Side-chain replacements in a minibinder against a WhiB family regulator

The site on this target, a WhiB family transcriptional regulator from Nonomuraea, poses a problem of mixed chemistry. Its largely helical surface sets nonpolar side chains among hydroxyl groups and charges of both signs. A binder has to cover the greasy parts without burying a polar group that has no partner. The binder here is a helical protein of 68 residues. All structures and binding outcomes below are computational predictions, and none comes from an assay.

Target sequence: MKERTRWWDFAACVGTDPDLFYPTRDDSPAEALHICRICQVRTECLSHCLLHGETHGIWGGTTEAERDAIRQAVTECP

Starting binder sequence: SMFEKLLYLADKADPSQGDAVANVILAIAEQLSFSSSELRMLIRRLRRFDQRSPTIRENIEELERMAQ

A model of the two together, with the target as the first chain:
């Protein structure tokens, strides 16, 4: 039932190096997170990630590790 | 309820996770219709994180606008 949105046309990361948003374990996510912090569609980006199960990369100002920890905490909610 | 899960998340998250928690709460609040009282409860929880963070402040401001 999920509908496509056009939020990606307005993302602050458009035109930047896409590898910034898929850092390896040795790469710092800091540049990508900075871009996401000023992104006007940050919430749409993160919602897309959460809804479609994107597990890798930096989405909506969150790292993969942060999302894993959040997911685990939500699963533990009584 | 998703609201209860988000409150639990804000209560249990490590202080270093505040930016990510705030981003997740706002993203879900934009997609779901939480009441003004629910939004204010989420805002109160987010104030427990470091308010010097621009991310925390901006997310709280947006949630406040939604609660009006």
């Amino acid at each position: 039932m999920k509908e496509r949105t056009r939020w990606w046309d307005f993302a602050a990361c458009v035109g930047t190096d896409p590898d910034l948003f898929y850092p390896t374990r040795d790469d710092s996510p800091a540049e990508a997170l900075h871009i996401c912090r000023i992104c006007q569609v940050r919430t749409e980006c993160l919602s897309h990630c959460l809804l479609h199960g994107e597990t890798h990369g930096i989405w909506g100002g969150t790292t993969e590790a942060e999302r894993d920890a959040i997911r685990q905490a939500v699963t533990e909610c009584p | 309820s998703m609201f209860e899960k988000l409150l639990y998340l804000a209560d249990k998250a490590d202080p270093s996770q505040g930016d990510a928690v705030a981003n997740v709460i706002l993203a879900i609040a934009e997609q779901l219709s939480f009441s003004s009282s629910e939004l204010r409860m989420l805002i109160r929880r987010l104030r427990r994180f470091d308010q010097r963070s621009p991310t925390i402040r901006e997310n709280i401001e947006e949630l406040e606008r939604m609660a009006q």

At the start, the binder's first helix lays K5, Y8 and L9 against the target's C-terminal stretch, from I70 to P78. In its second helix, A20 meets target E66, V21 meets I70, V24 meets L46, and L26, A27, E30 and Q31 line up along target T43, L46 and S47. Binder N23 hydrogen bonds to target R42 and the backbone of G61. This design is the first lead, and every replacement is made in the binder.

Round 1 makes E58D, which is predicted to be neutral. E58, in the fourth helix, only grazes target R37 and R42. Aspartate keeps the negative charge on a side chain one carbon shorter and holds no lasting target contact, so little appears to be at stake. The starting design remains the current lead.

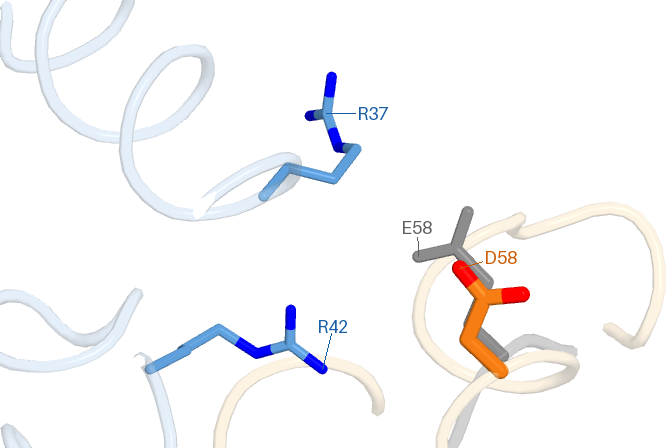
E58D near target R37 and R42, with the old side chain in gray, the new one in orange and target residues in blue. Dashes in these pictures mark polar contacts in a single prediction; the text goes by what most predictions agree on, which may be fewer bonds.

Round 2 tries G18A, and computed binding is essentially unchanged. Position 18 is in the second helix, where alanine generally suits the backbone better than glycine, but neither residue keeps contact with the target. The replacement is not retained.

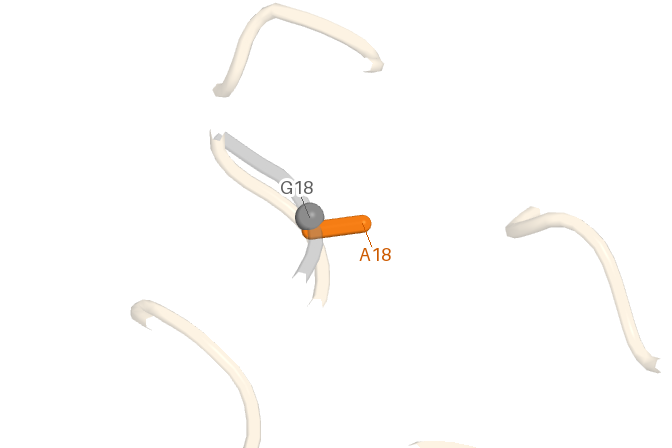
G18A, with no target residue close enough to be drawn.

In round 3, Q17L+A20Y is far inferior by the score. In the lead, the loop residue Q17 brushes target E66, A69 and I70, while A20 rests against E66. The variant cannot be placed on the target with confidence, so its contacts are unknown. An aromatic ring may be hard to fit where a methyl group sat, though the two replacements cannot be judged separately.

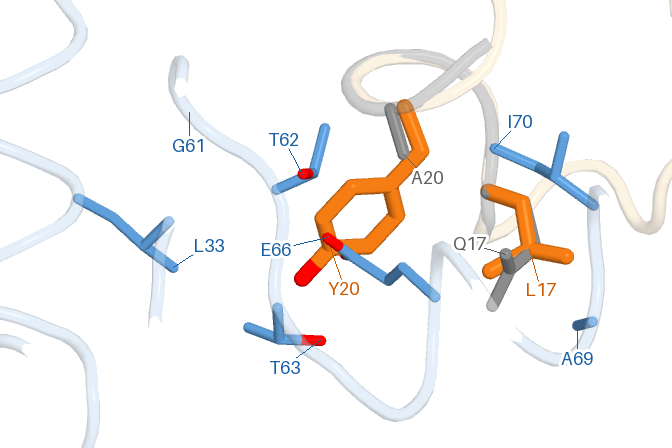
Q17L+A20Y laid onto the earlier design's pose, near target residues including G61, T62, E66, A69 and I70.

Round 4 combines D14P+A29S+I43V+E58D and is predicted to be beneficial. Binder positions 14 (in a loop), 29 (second helix) and 43 (third helix) have no stable target contact before or after. D58 now forms a salt bridge with target R37, a natural pairing of carboxylate and guanidinium. Yet E58D alone was neutral and made no such bridge. The other replacements may adjust the fold so that the pair can form, but no single one can take the credit. All four pass into the new lead.

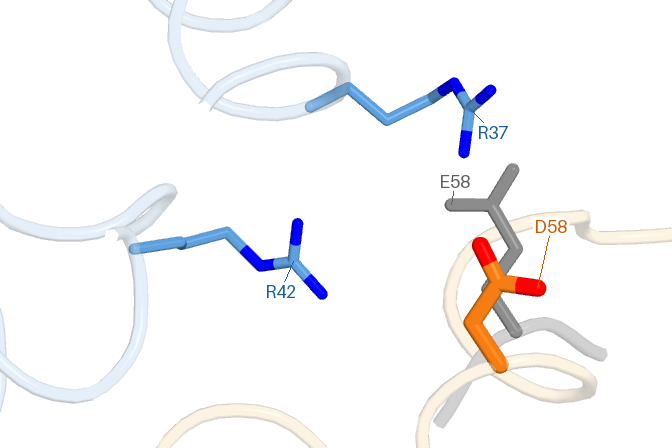
E58D with target R37 and R42.

With A20K+V21L+V24Y+N59D in round 5, computed binding goes down. K20 stays against target E66, adding a salt bridge to it and a hydrogen bond to the G61 backbone. D59 turns a glancing contact with target R42 into a salt bridge. However, L21 lacks the contact that valine had with target I70, and Y24 lies on L50 and I70 instead of L46.

The first helix also shifts its contacts: binder M2 gains V74, L9 trades I70 for A73 and V74, and Y8 loses E76. Binder E30 loses its hydrogen bond to T43. The new charge pairs apparently fail to make up for the rearranged packing, and the lead stands.

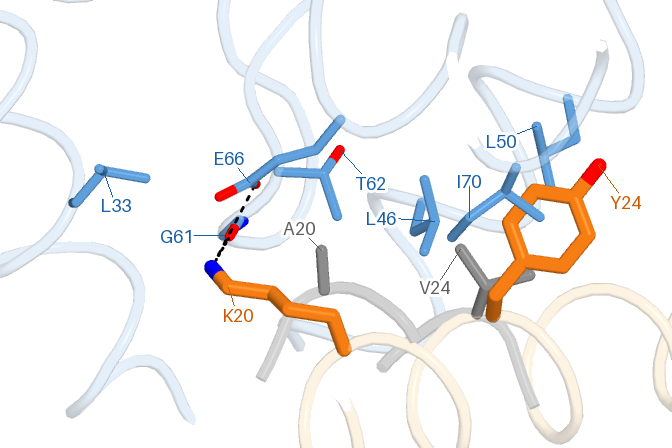
A20K and V24Y among target residues including L46, L50, G61, E66 and I70.

Round 6, Q17E+A27D, is predicted to be strongly deleterious. Q17 only skims target A69 and I70, but A27 sits against L46 and its backbone hydrogen bonds to S47. No reliable bound arrangement emerges for the variant. Pressing a carboxylate against leucine would cost it water with no countercharge in return, which makes A27D a plausible culprit, although Q17E also brings a charge near nonpolar groups.

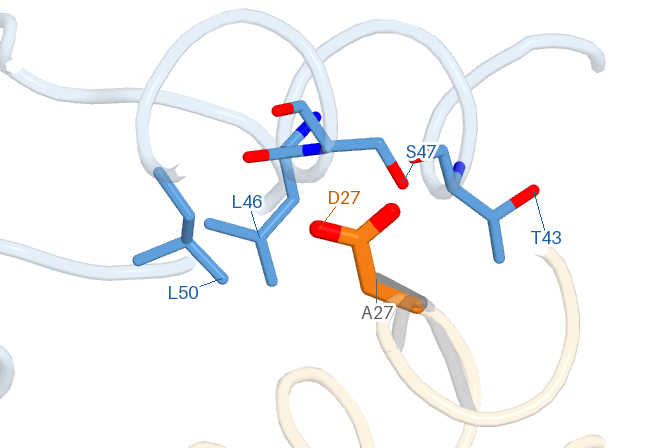
A27D laid onto the earlier design's pose, beside target T43, L46, S47 and L50.

Round 7 makes the single replacement Y8I, and computed binding drops steeply. Y8 spreads across target A73, E76, C77 and P78, whereas the isoleucine variant has no dependable placement. Since isoleucine is also hydrophobic, greasiness alone seems insufficient. The reach and flat face of the ring, well suited to lying against proline, are probably what this patch needs.

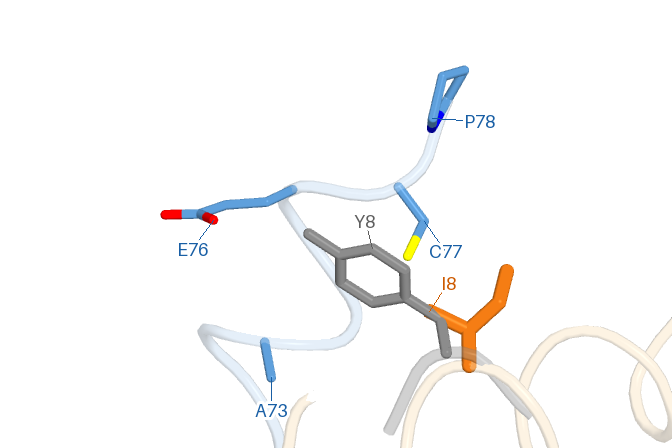
Y8I with target A73, E76, C77 and P78.

In round 8, E4D+Y8K+Q17L+D58E comes out far inferior by the score. K8 keeps only a faint contact with target C77 in place of the tyrosine's broad coverage, and D4 gives up the slight touch that E4 had on C77. L17 settles against target E66, and E58 forms a salt bridge with R42 instead of R37. Losing the ring is the likeliest cause, given round 7, but it is not isolated here.

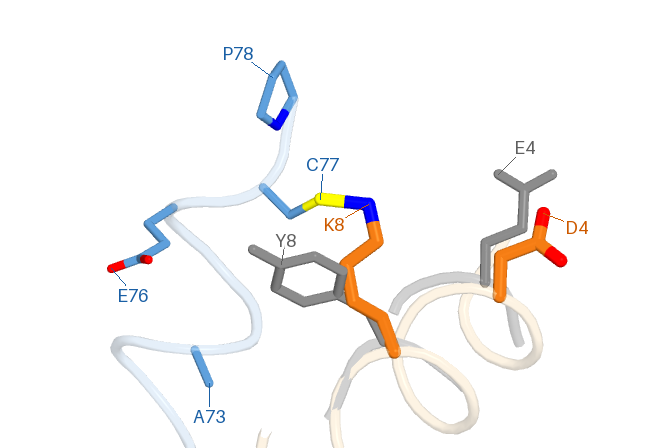
Y8K and E4D near target A73, E76, C77 and P78.

Round 9 tests L26G+V43I, and the predicted effect is strongly deleterious. Binder position 43 stays out of contact as it reverts to isoleucine. L26 had covered target T43, and glycine has no side chain to do so. Binder V24 also loses target L46, and E30 loses its hydrogen bond to T43. Glycine may loosen the second helix as well as uncovering the threonine, although the reversion could contribute.

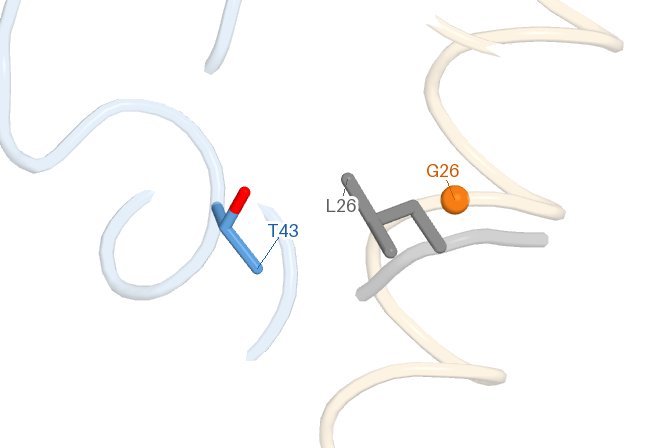
L26G beside target T43.

Computed binding also falls sharply in round 10, with L26F+I28V. In the lead, L26 lies against target T43 and I28 just reaches L50. The variant's position on the target is too uncertain to read contacts from. Phenylalanine keeps position 26 nonpolar but is larger and more rigid, while valine shortens position 28, and either could spoil the fit of the second helix.

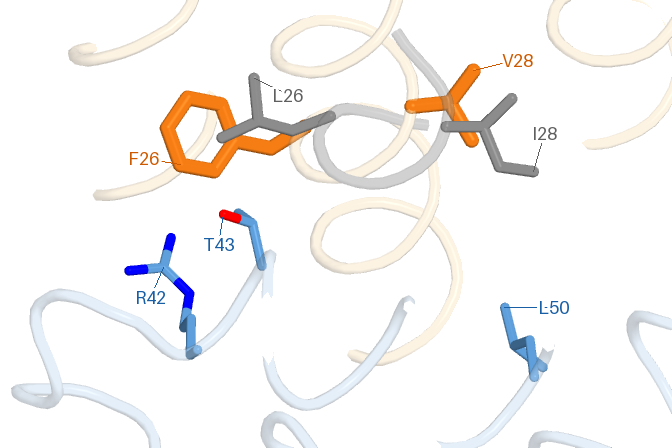
L26F and I28V with target R42, T43 and L50.

Round 11 introduces E30Y+P54V, which is inferior by the score. E30 both leans on target T43 and hydrogen bonds to it, at the price of sitting near the like charge of target E44. Y30 removes that repulsion and keeps the packing but loses the hydrogen bond. In the fourth helix, V54 loses the contact that proline made with target R37. Binder Q31 gains a hydrogen bond to S47, yet the losses seem to weigh more.

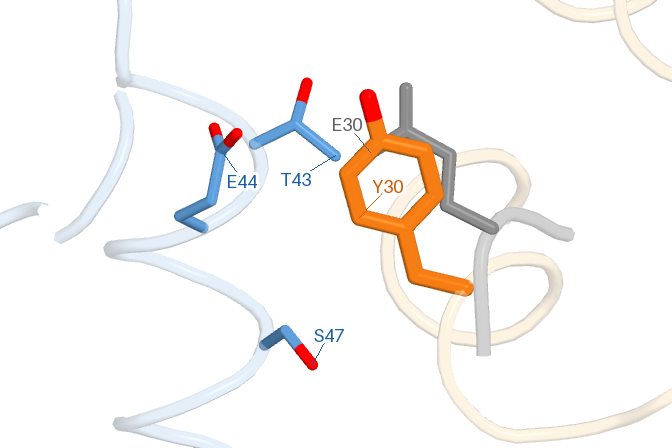
E30Y with target T43, E44 and S47.

Round 12 changes one residue, K5G, and is predicted to be highly deleterious. K5 lies along target V74 and C77, a reminder that the carbon chain of lysine can serve as nonpolar surface. With glycine, no trustworthy complex is obtained. The likely costs are the missing side chain and a less stable first helix, and this round cannot distinguish them.

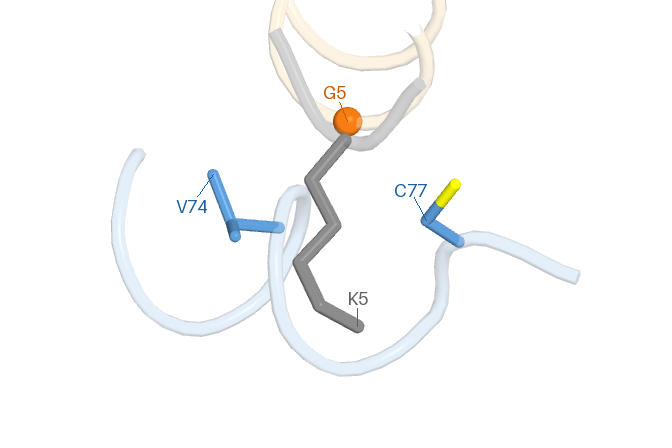
K5G with target V74 and C77.

In round 13, E4R+A22S makes computed binding go up. R4 grazes target C77 much as E4 did, and position 22 in the second helix has no steady contact as either alanine or serine. The visible gain lies elsewhere, in a hydrogen bond from binder N59 to target R42. The local contacts do not explain the result or show which replacement matters. Both are carried into the new lead.

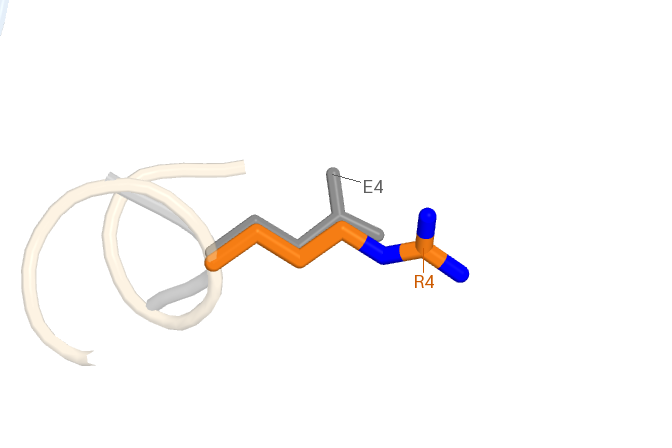
E4R, with no target residue near enough to be drawn.

Round 14, R4M+Q17G+L26F+E30I, is far inferior by the score. It alters the light contacts of R4 with target C77 and of Q17 with E66, A69 and I70, along with the firmer contacts of L26 and E30 with T43. The variant yields no credible docking. L26F has now appeared in two sets with this result, which casts suspicion on it without isolating it.

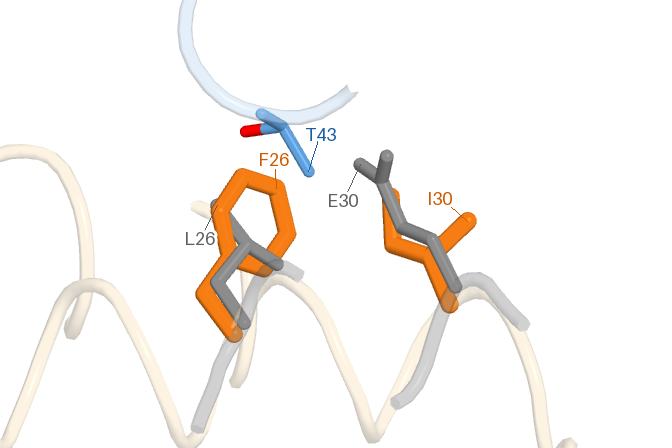
E30I and L26F beside target T43.

Round 15 makes N23S, and the variant is superior by the score. N23 had hydrogen bonded to target R42 and the G61 backbone, while the smaller serine only brushes R42, L46 and T62. Along the same helix, binder V24 moves from target L46 to I70, A27 trades T43 for closer contact with S47, and Q31 gains a hydrogen bond to the S47 backbone. E30 loses its hydrogen bond to T43.

One reading is that the smaller side chain lets the helix seat differently, and that this is worth more than the hydrogen bonds given up. N23S joins the current lead.

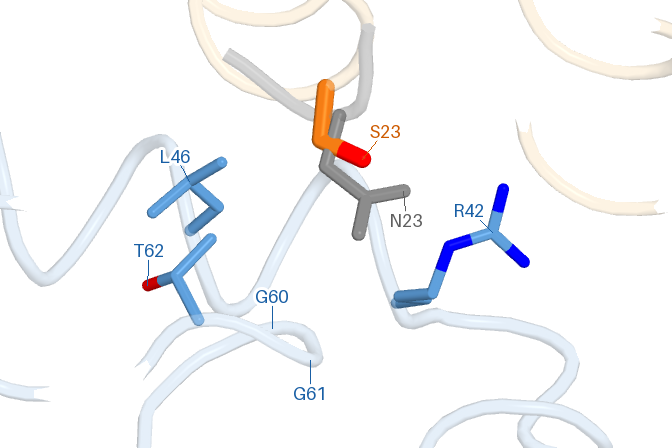
N23S among target R42, L46, G60, G61 and T62.

With A20N in round 16, computed binding goes down by a wide margin. A20 nestles against target E66, and the asparagine variant cannot be positioned reliably. Its amide may be awkward to satisfy there, and asparagine is a poorer helix former than alanine. Size alone is an incomplete explanation, since the flexible lysine of round 5 found room and partners, albeit in an inferior design.

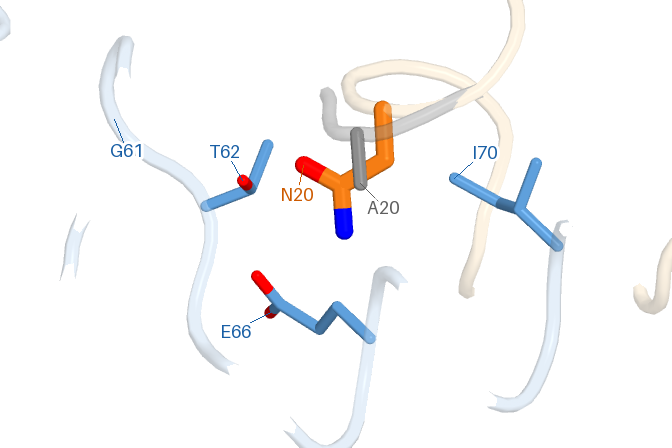
A20N with target G61, T62, E66 and I70.

Round 17 applies L9M+Q17Y+V24N+E30H and is predicted to be strongly deleterious. In the lead, L9 covers target I70 and V74, and V24 also meets I70, while Q17 and E30 make only light contacts. The variant's binding mode is unresolved. A polar amide at position 24 seems a poor partner for isoleucine, and methionine reshapes the packing on the same patch, but the blame cannot be apportioned.

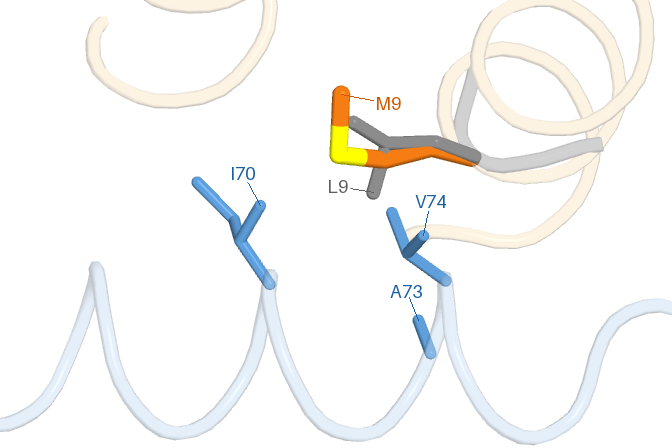
L9M laid onto the earlier design's pose, near target I70, A73 and V74.

In round 18, Y8R+P54L is much inferior by the score. R8 keeps contact with target C77 but loses A73, E76 and P78. L54 grazes target R37 just as proline does in this lead, so the visible change is at position 8. As with isoleucine and lysine, the inference is that arginine cannot stand in for the aromatic ring.

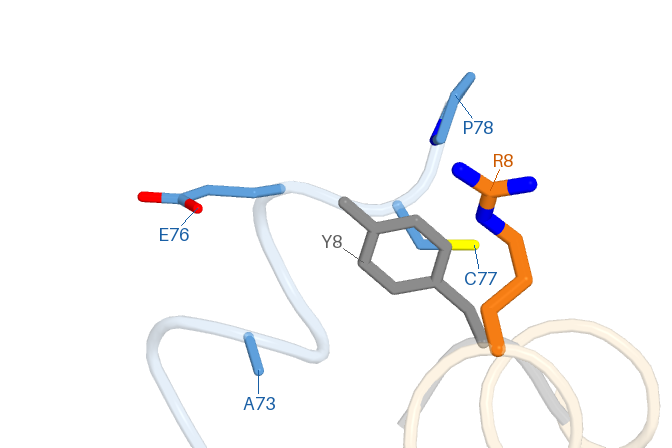
Y8R with target A73, E76, C77 and P78.

The best design overall is the lead from round 15, which carries E4R+D14P+A22S+N23S+A29S+I43V+E58D. It is far superior to the start by the score, and its interface is predicted with confidence.

Final binder sequence: SMFRKLLYLADKAPPSQGDAVSSVILAISEQLSFSSSELRMLVRRLRRFDQRSPTIRDNIEELERMAQ

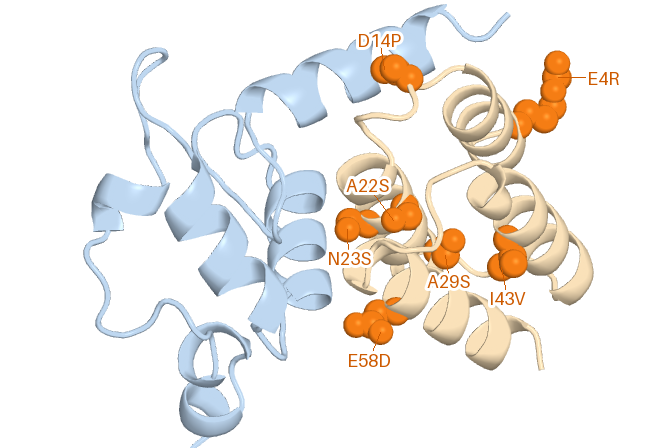
The whole final complex, with the target in pale blue, the binder in pale orange and the side chains that differ from the start as orange spheres.

For this target, the predictions favor a first helix with tyrosine at position 8 over target A73, E76, C77 and P78, and a long side chain like K5 along V74 and C77. Nonpolar L9, V21 and V24 surround target I70. On the second helix they favor alanine at 20 against E66 and serine over asparagine at 23, both supported by single replacements. Leucine at 26 against T43, alanine at 27 against L46 and S47, and Q31 bonded to S47 complete that face, though the evidence for 26 and 27 comes from combined replacements and Q31 is untested.

The fourth helix offers polar partners to the target's arginines, with T55 and D58 at R37 and N59 at R42. The predictions argue against giving up the ring at 8, putting glycine at 5 or 26, enlarging 20 or 26, and placing charged or amide groups against the nonpolar patches. They also give no support to adding salt bridges at the expense of close packing.